Engineer: The target is a GNAT family N-acetyltransferase from Brevundimonas: MLDGAAIVSHCSVAHASGYYADRLKAGAAAWLAQVEHGAPIGYALLDKPQLPEVEVREDDLELKRIYALSRFQGGGLGRALMATAQDEARRRGAQRLLLGVYAQNQRALAFYARAGFVGLGRRRFSVGGREYEDMILARGLA

The starting design is a 70-residue minibinder: SSVRIRRMDEATAERLDVVLELLSSPNPEVRELAIRVMAGEISLDYFFRAAYADPENREEVERMRERVRR

Folding the sequences together gives this model.
Amino acid sequence: MLDGAAIVSHCSVAHASGYYADRLKAGAAAWLAQVEHGAPIGYALLDKPQLPEVEVREDDLELKRIYALSRFQGGGLGRALMATAQDEARRRGAQRLLLGVYAQNQRALAFYARAGFVGLGRRRFSVGGREYEDMILARGLA
Amino acid sequence: SSVRIRRMDEATAERLDVVLELLSSPNPEVRELAIRVMAGEISLDYFFRAAYADPENREEVERMRERVRR
Repeated sequence: MLDGAAIVSHCSVAHASGYYADRLKAGAAAWLAQVEHGAPIGYALLDKPQLPEVEVREDDLELKRIYALSRFQGGGLGRALMATAQDEARRRGAQRLLLGVYAQNQRALAFYARAGFVGLGRRRFSVGGREYEDMILARGLA
Repeated sequence: SSVRIRRMDEATAERLDVVLELLSSPNPEVRELAIRVMAGEISLDYFFRAAYADPENREEVERMRERVRR
């Protein structure tokens, strides 16, 4: 069975037109995970922080996206994408890696805790009249 | 199966952008095919052949194909 619900919910942001290409032109780094001969099953995006709710340092970077198709998650793909992004962040001289994650997403929170992230702050936002909360997490890179 | 992680160049990013945008298509057949691309069941090239065969999808699909074929 295809895990179409996970794919659709990941891509619920309707403003993704040209997004990755534009971020690369602006100096972000991104990676694609592919099965042999080209099917994409995961990706990650490392970019400058856009987290006004916390004190961002000059040498911070943000893991803006990290995604692995659910049937590939048990094979360490998320860890490999994270490690790849952390290596690039270190190459760029970053001292911390930041991210935002839905506060009720326990699977993601457990993954980030295993990857060494700790709480830095929170942000709240409204979509369609409902209030949501993200945790903002940080990991040292030194 | 063999999985590889590689740095995106701009052409690869455009192909990913196209697939992600097609997942939000108002056309349910296009969304279904895009889901199959993301699941690794079909290639993006196969997606274009399958979606293009349906005349109702052609304008949307042709615009997206031009973005990745240049």

How does it sit?

Analyst: The structures are computed, and each swap's effect is inferred from a prediction rather than measured. The binder's strand pairs with the backbone of target Leu32 and Gln34, while binder Ile5 lies against target Trp31, Ala33, Leu77, Ala80 and Leu81. Binder Met8 covers target Ala30 through Leu32. From the binder's first helix, Asp17 hydrogen-bonds to the backbone of target Tyr19 through Ala21.

Engineer: What happens if the binder gets glutamine in place of Val37, and isoleucine in place of Met38 and Glu41?

Analyst: Predicted affinity is much lower. Binder Val37 and Met38 only graze the surface around target Pro40, and binder Glu41 has no lasting contact. The variant cannot be placed reliably, and those light contacts don't explain the drop.

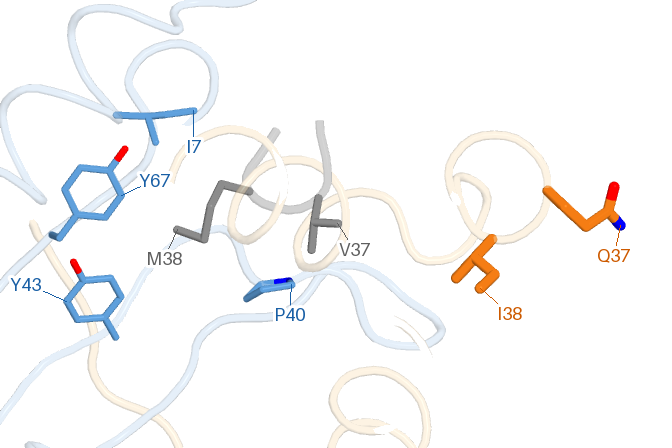
Ile38 and Gln37 overlaid on the earlier pose near target Pro40, Tyr43 and Tyr67, with old side chains gray, new ones orange and target residues blue. Dashes in these pictures mark polar contacts in a single prediction; only those that persist from model to model count as bonds in the text.

Engineer: And isoleucine in place of Met8 and Met38, aspartate in place of Glu10 and arginine in place of Asp17?

Analyst: This lowers predicted affinity. The pose is uncertain, but arginine probably cannot accept backbone hydrogen bonds as aspartate does. The start remains the current lead.

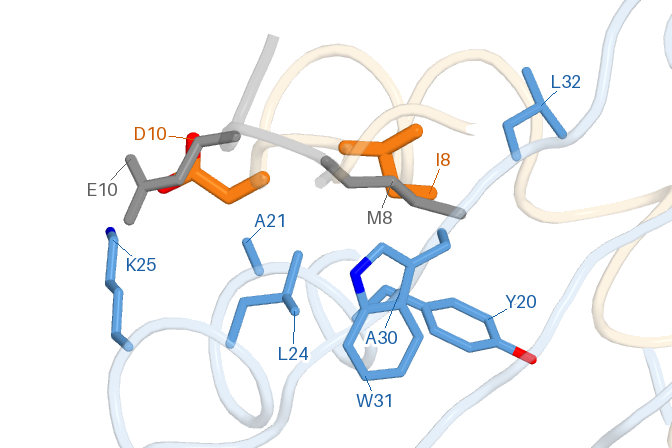
Ile8 and Asp10 with target Lys25, Trp31 and Leu32.

Engineer: What about tyrosine in place of Val3, lysine in place of Glu10, arginine in place of Leu23 and isoleucine in place of Val37?

Analyst: Predicted affinity is higher, making this the current lead. Binder Tyr3 keeps target Ile41 and also reaches Leu77, while binder Ile37 settles onto target Pro40. The new lysine and arginine make little contact, so fuller hydrophobic packing is the likelier benefit, though no swap is isolated.

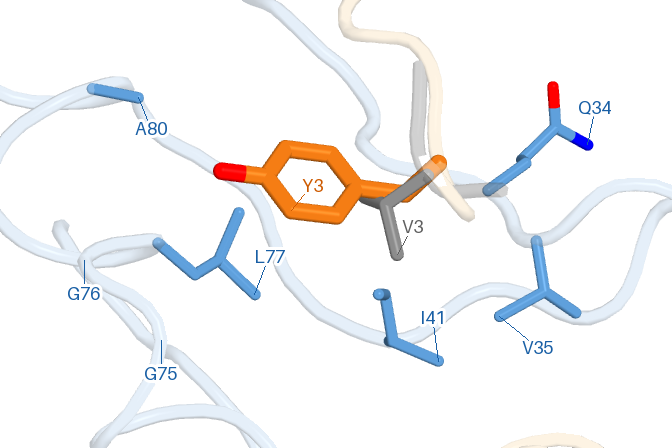
Tyrosine in place of Val3, with target Ile41 and Leu77.

Engineer: Tryptophan in place of Arg63, with leucine in place of Val68?

Analyst: That design has far lower predicted affinity. Neither residue at binder position 63 holds a target contact, and the leucine loses valine's touch on target Gly18. The bulkier side chains may disturb how the last helix sits.

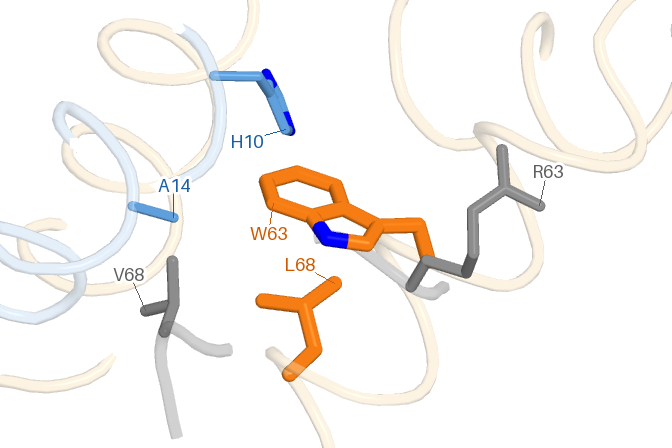
Leu68 and Trp63 with target His10 and Ala14, the old binder overlaid on the new pose.

Engineer: How about isoleucine in place of Glu14 and tyrosine in place of Ala39?

Analyst: Predicted affinity comes out lower. Binder position 14 skims target Ala21 either way. The tyrosine meets target Leu69 but gives up alanine's backbone hydrogen bond to target Arg71, apparently a poor trade.

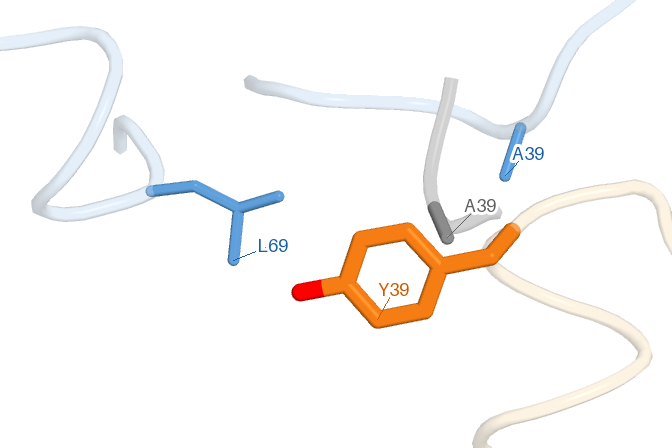
Tyrosine in place of binder Ala39, with target Ala39 and Leu69.

Engineer: Glutamate in place of both Ser2 and Asp17, plus glutamine in place of Arg70?

Analyst: The predicted affinity is lower. Binder Glu2 sits near the like-charged target Glu36, and binder Glu17 loses the hydrogen bond to target Ala21, suggesting it is too long for that loop. Binder position 70 stays out of contact.

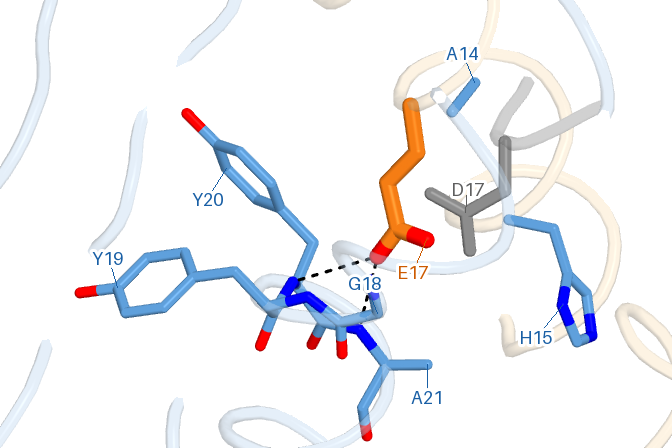
Glutamate in place of Asp17, with target Gly18 through Ala21.

Engineer: What of aspartate in place of Met8, glutamate in place of Leu44 and alanine in place of Val68?

Analyst: They leave predicted affinity much lower. Binder Asp8 keeps the backbone pairing but loses target Tyr20 and puts a charge on a hydrophobic patch, which is probably costly. The binder also shifts, losing contacts with target Gly18, Pro40 and Arg71.

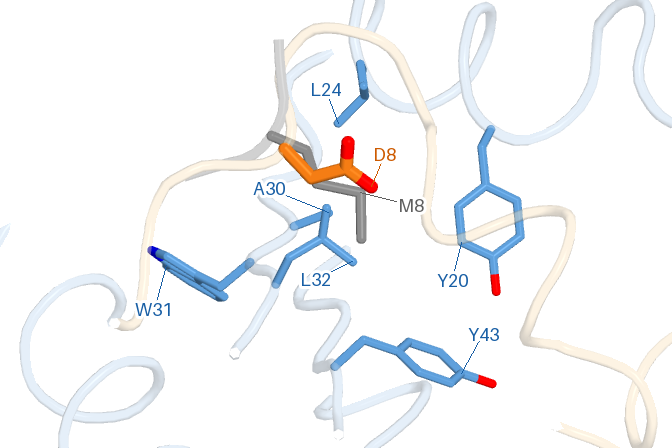
Aspartate in place of Met8, with target Tyr20, Trp31 and Leu32.

Engineer: And glutamine in place of Arg7, leucine in place of Lys10 and phenylalanine in place of Leu20?

Analyst: With higher predicted affinity, this becomes the current lead. Binder Gln7 still rests on target Trp31, shedding both a salt bridge to target Glu88 and a likely repulsion from target Arg92. Binder Leu10 lies against target Ala21 and Lys25, and binder Phe20 spans target Tyr20 and Tyr43, an aromatic setting suited to its ring. Any of these could contribute.

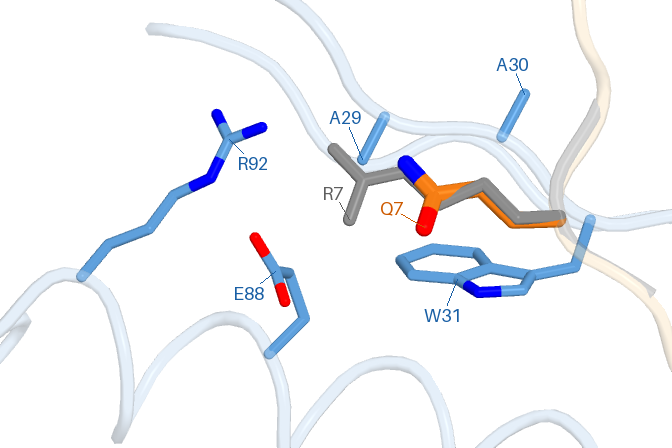
Glutamine in place of Arg7, with target Trp31, Glu88 and Arg92.

Engineer: Glutamate in place of both Ser2 and Tyr46?

Analyst: Predicted affinity is higher, and the current lead takes both swaps. Binder Glu2 only brushes target Gln34 through Glu36, and binder position 46 has no stable contact before or after, so the contacts don't explain the gain. Glu2 also appeared in a losing design, which casts more suspicion on that design's Glu17.

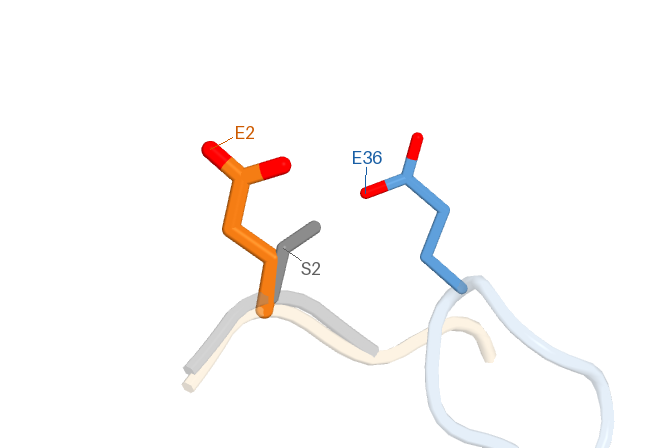
Glutamate in place of Ser2, with target Glu36.

Engineer: What about valine in place of Tyr3 and Met8, and serine in place of Ala34 and Ala39?

Analyst: Much lower predicted affinity follows. In a shifted pose, binder Val3 no longer reaches target Leu77, binder Val8 loses target Tyr20, and binder Ser39 lacks the hydrogen bond to target Arg71. Valine seems too short at both sites.

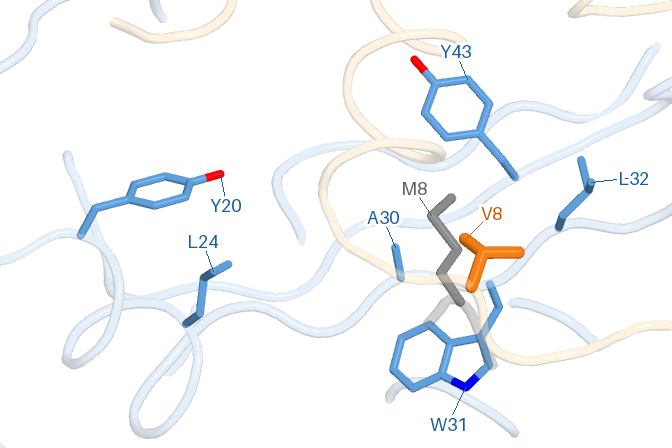
Valine in place of Met8, with target Tyr20, Trp31 and Leu32.

Engineer: Tyrosine in place of Ala13, aspartate in place of Glu21 and threonine in place of Ala39?

Analyst: Predicted affinity is far lower, and no dependable pose emerges. Binder Ala13 sits against target Tyr20 and Ala21, where a large ring may not fit. The other swaps put contacts with target Tyr19 and Arg71 at risk.

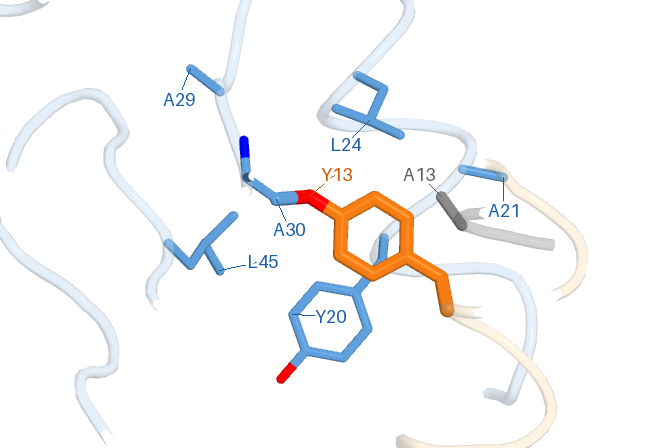
Tyrosine in place of Ala13, with target Tyr20, Ala21 and Leu24.

Engineer: How does methionine in place of Gln7 and Gly40 fare, with tyrosine in place of Met38?

Analyst: The design is much lower in predicted affinity. Binder Met7 keeps target Trp31, but binder Tyr38 loses target Tyr43. Binder Met40 gains target Pro40, Ile41 and Leu69 while losing the hydrogen bond to target Arg71, which may need glycine's backbone flexibility.

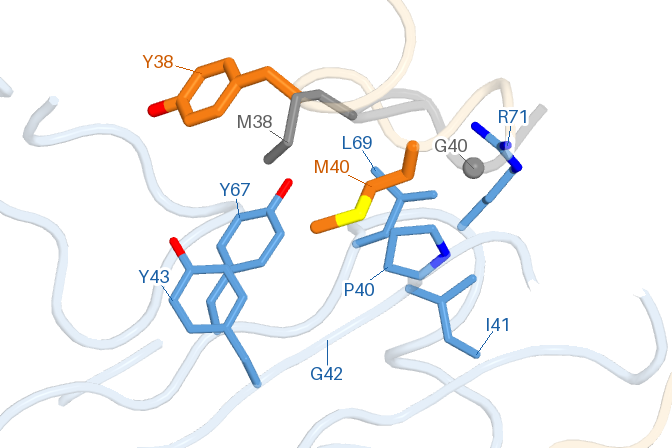
Met40 and Tyr38 with target Pro40, Tyr43, Leu69 and Arg71.

Engineer: Glutamine in place of Ser1, phenylalanine in place of Met8, aspartate in place of Leu10 and valine in place of Phe20?

Analyst: Together they give far lower predicted affinity, with the binder's placement unresolved. A rigid ring may not fit where methionine did, while aspartate and valine probably sacrifice packing on target Ala21 and Tyr43, respectively.

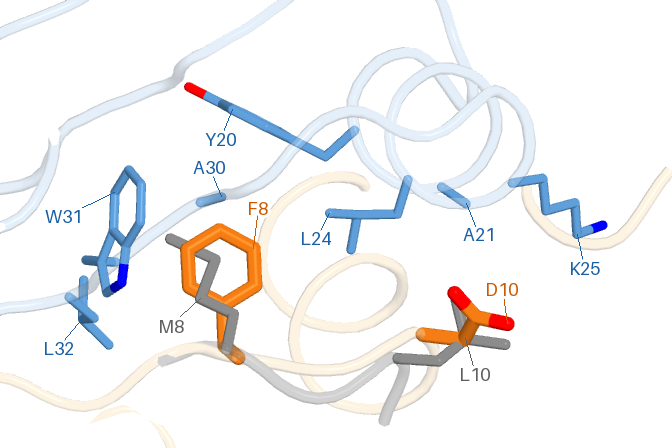
Phe8 and Asp10 with target Tyr20, Ala21, Lys25 and Trp31.

Engineer: And isoleucine in place of Tyr3, phenylalanine in place of Ile5, and methionine in place of Ala13 and Ile37?

Analyst: Predicted affinity is sharply lower. Without a trustworthy pose, crowding is only a guess: phenylalanine could overfill the space between target Trp31 and Leu77, as could methionine beside target Tyr20.

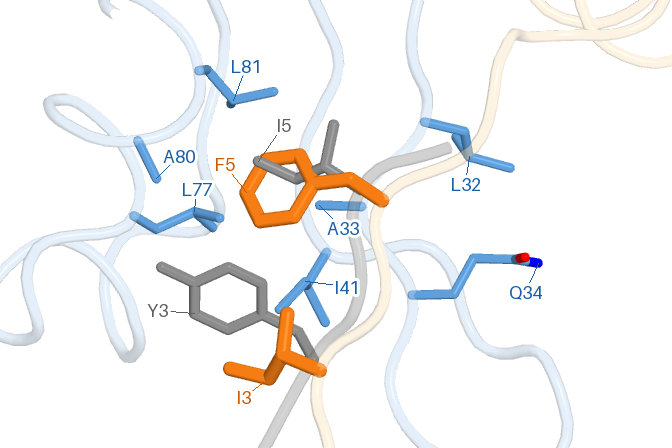
Phe5 and Ile3 with target Ala33, Ile41, Leu77 and Leu81.

Engineer: Methionine in place of Ile5, phenylalanine in place of Asp17, serine in place of Gly40 and alanine in place of Leu44?

Analyst: Here predicted affinity is much lower, and the binder finds no convincing position. Phenylalanine's side chain cannot replace aspartate's hydrogen bonds to the target loop, though the other swaps may share the blame.

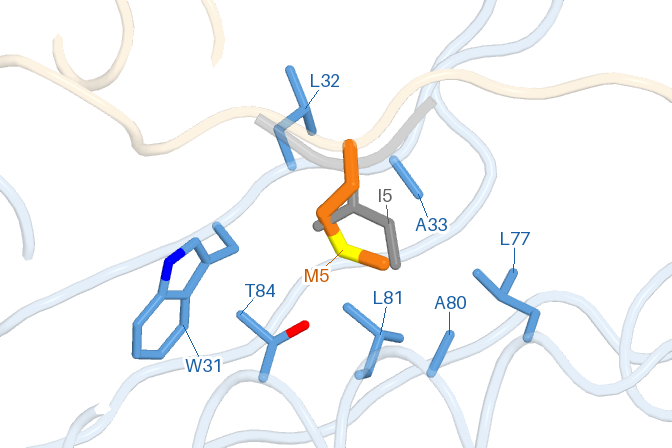
Methionine in place of Ile5, with target Trp31, Leu77 and Leu81.

Engineer: What about valine in place of Ile5, glutamine in place of Asp9, phenylalanine in place of Leu16 and isoleucine in place of Ala39?

Analyst: Predicted affinity is far lower, and the pose moves. The smaller binder Val5 loses target Ala33, Leu77 and Ala80, while binder Ile39 trades target Arg71 for Leu69. Binder Phe16 adds target Tyr20 and Tyr43, apparently too little to compensate.

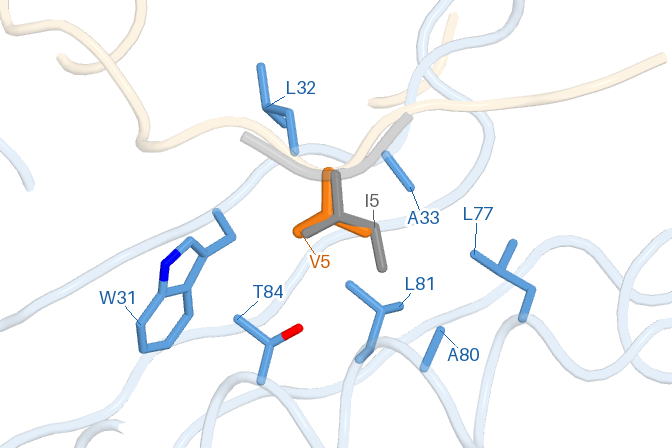
Valine in place of Ile5, with target Trp31, Ala33, Leu77 and Leu81.

Engineer: Which design is best overall?

Analyst: The current lead, with a confidently modelled interface and much higher predicted affinity than the start: SEYRIRQMDLATAERLDVVFELRSSPNPEVRELAIRIMAGEISLDEFFRAAYADPENREEVERMRERVRR

It carries forward Glu2, Tyr3, Gln7, Leu10, Phe20, Arg23, Ile37 and Glu46.

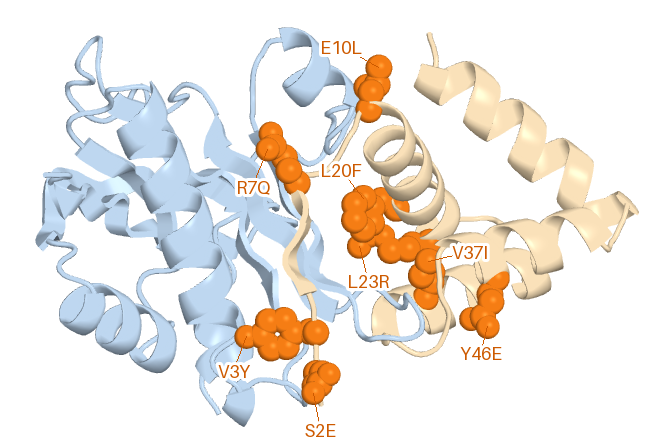
The final complex, target pale blue and binder pale orange, with side chains that differ from the start as orange spheres.

Engineer: What does this target want from a binder?

Analyst: The swaps came in groups, so individual preferences are inferences. The predictions favor a paired strand with well-fitted hydrophobic side chains along it: binder Tyr3 reaching target Leu77, binder Ile5 between target Trp31 and Leu77, and flexible binder Met8 extending to target Tyr20. Neutral glutamine appears to suit binder position 7.

In the binder's first helix, they favor leucine at 10, a small alanine at 13, aspartate at 17 to hold the target's backbone, and an aromatic ring at 20. Farther along, they favor binder Ile37 and Met38 against target Pro40 and Tyr43, and small binder Ala39 and Gly40 offering their backbone to target Arg71.

They disfavor charge at binder position 8, bulk at 13, replacing binder Ile5, Asp17 or Val68, and extra packing bought at the cost of the hydrogen bonds to target Arg71.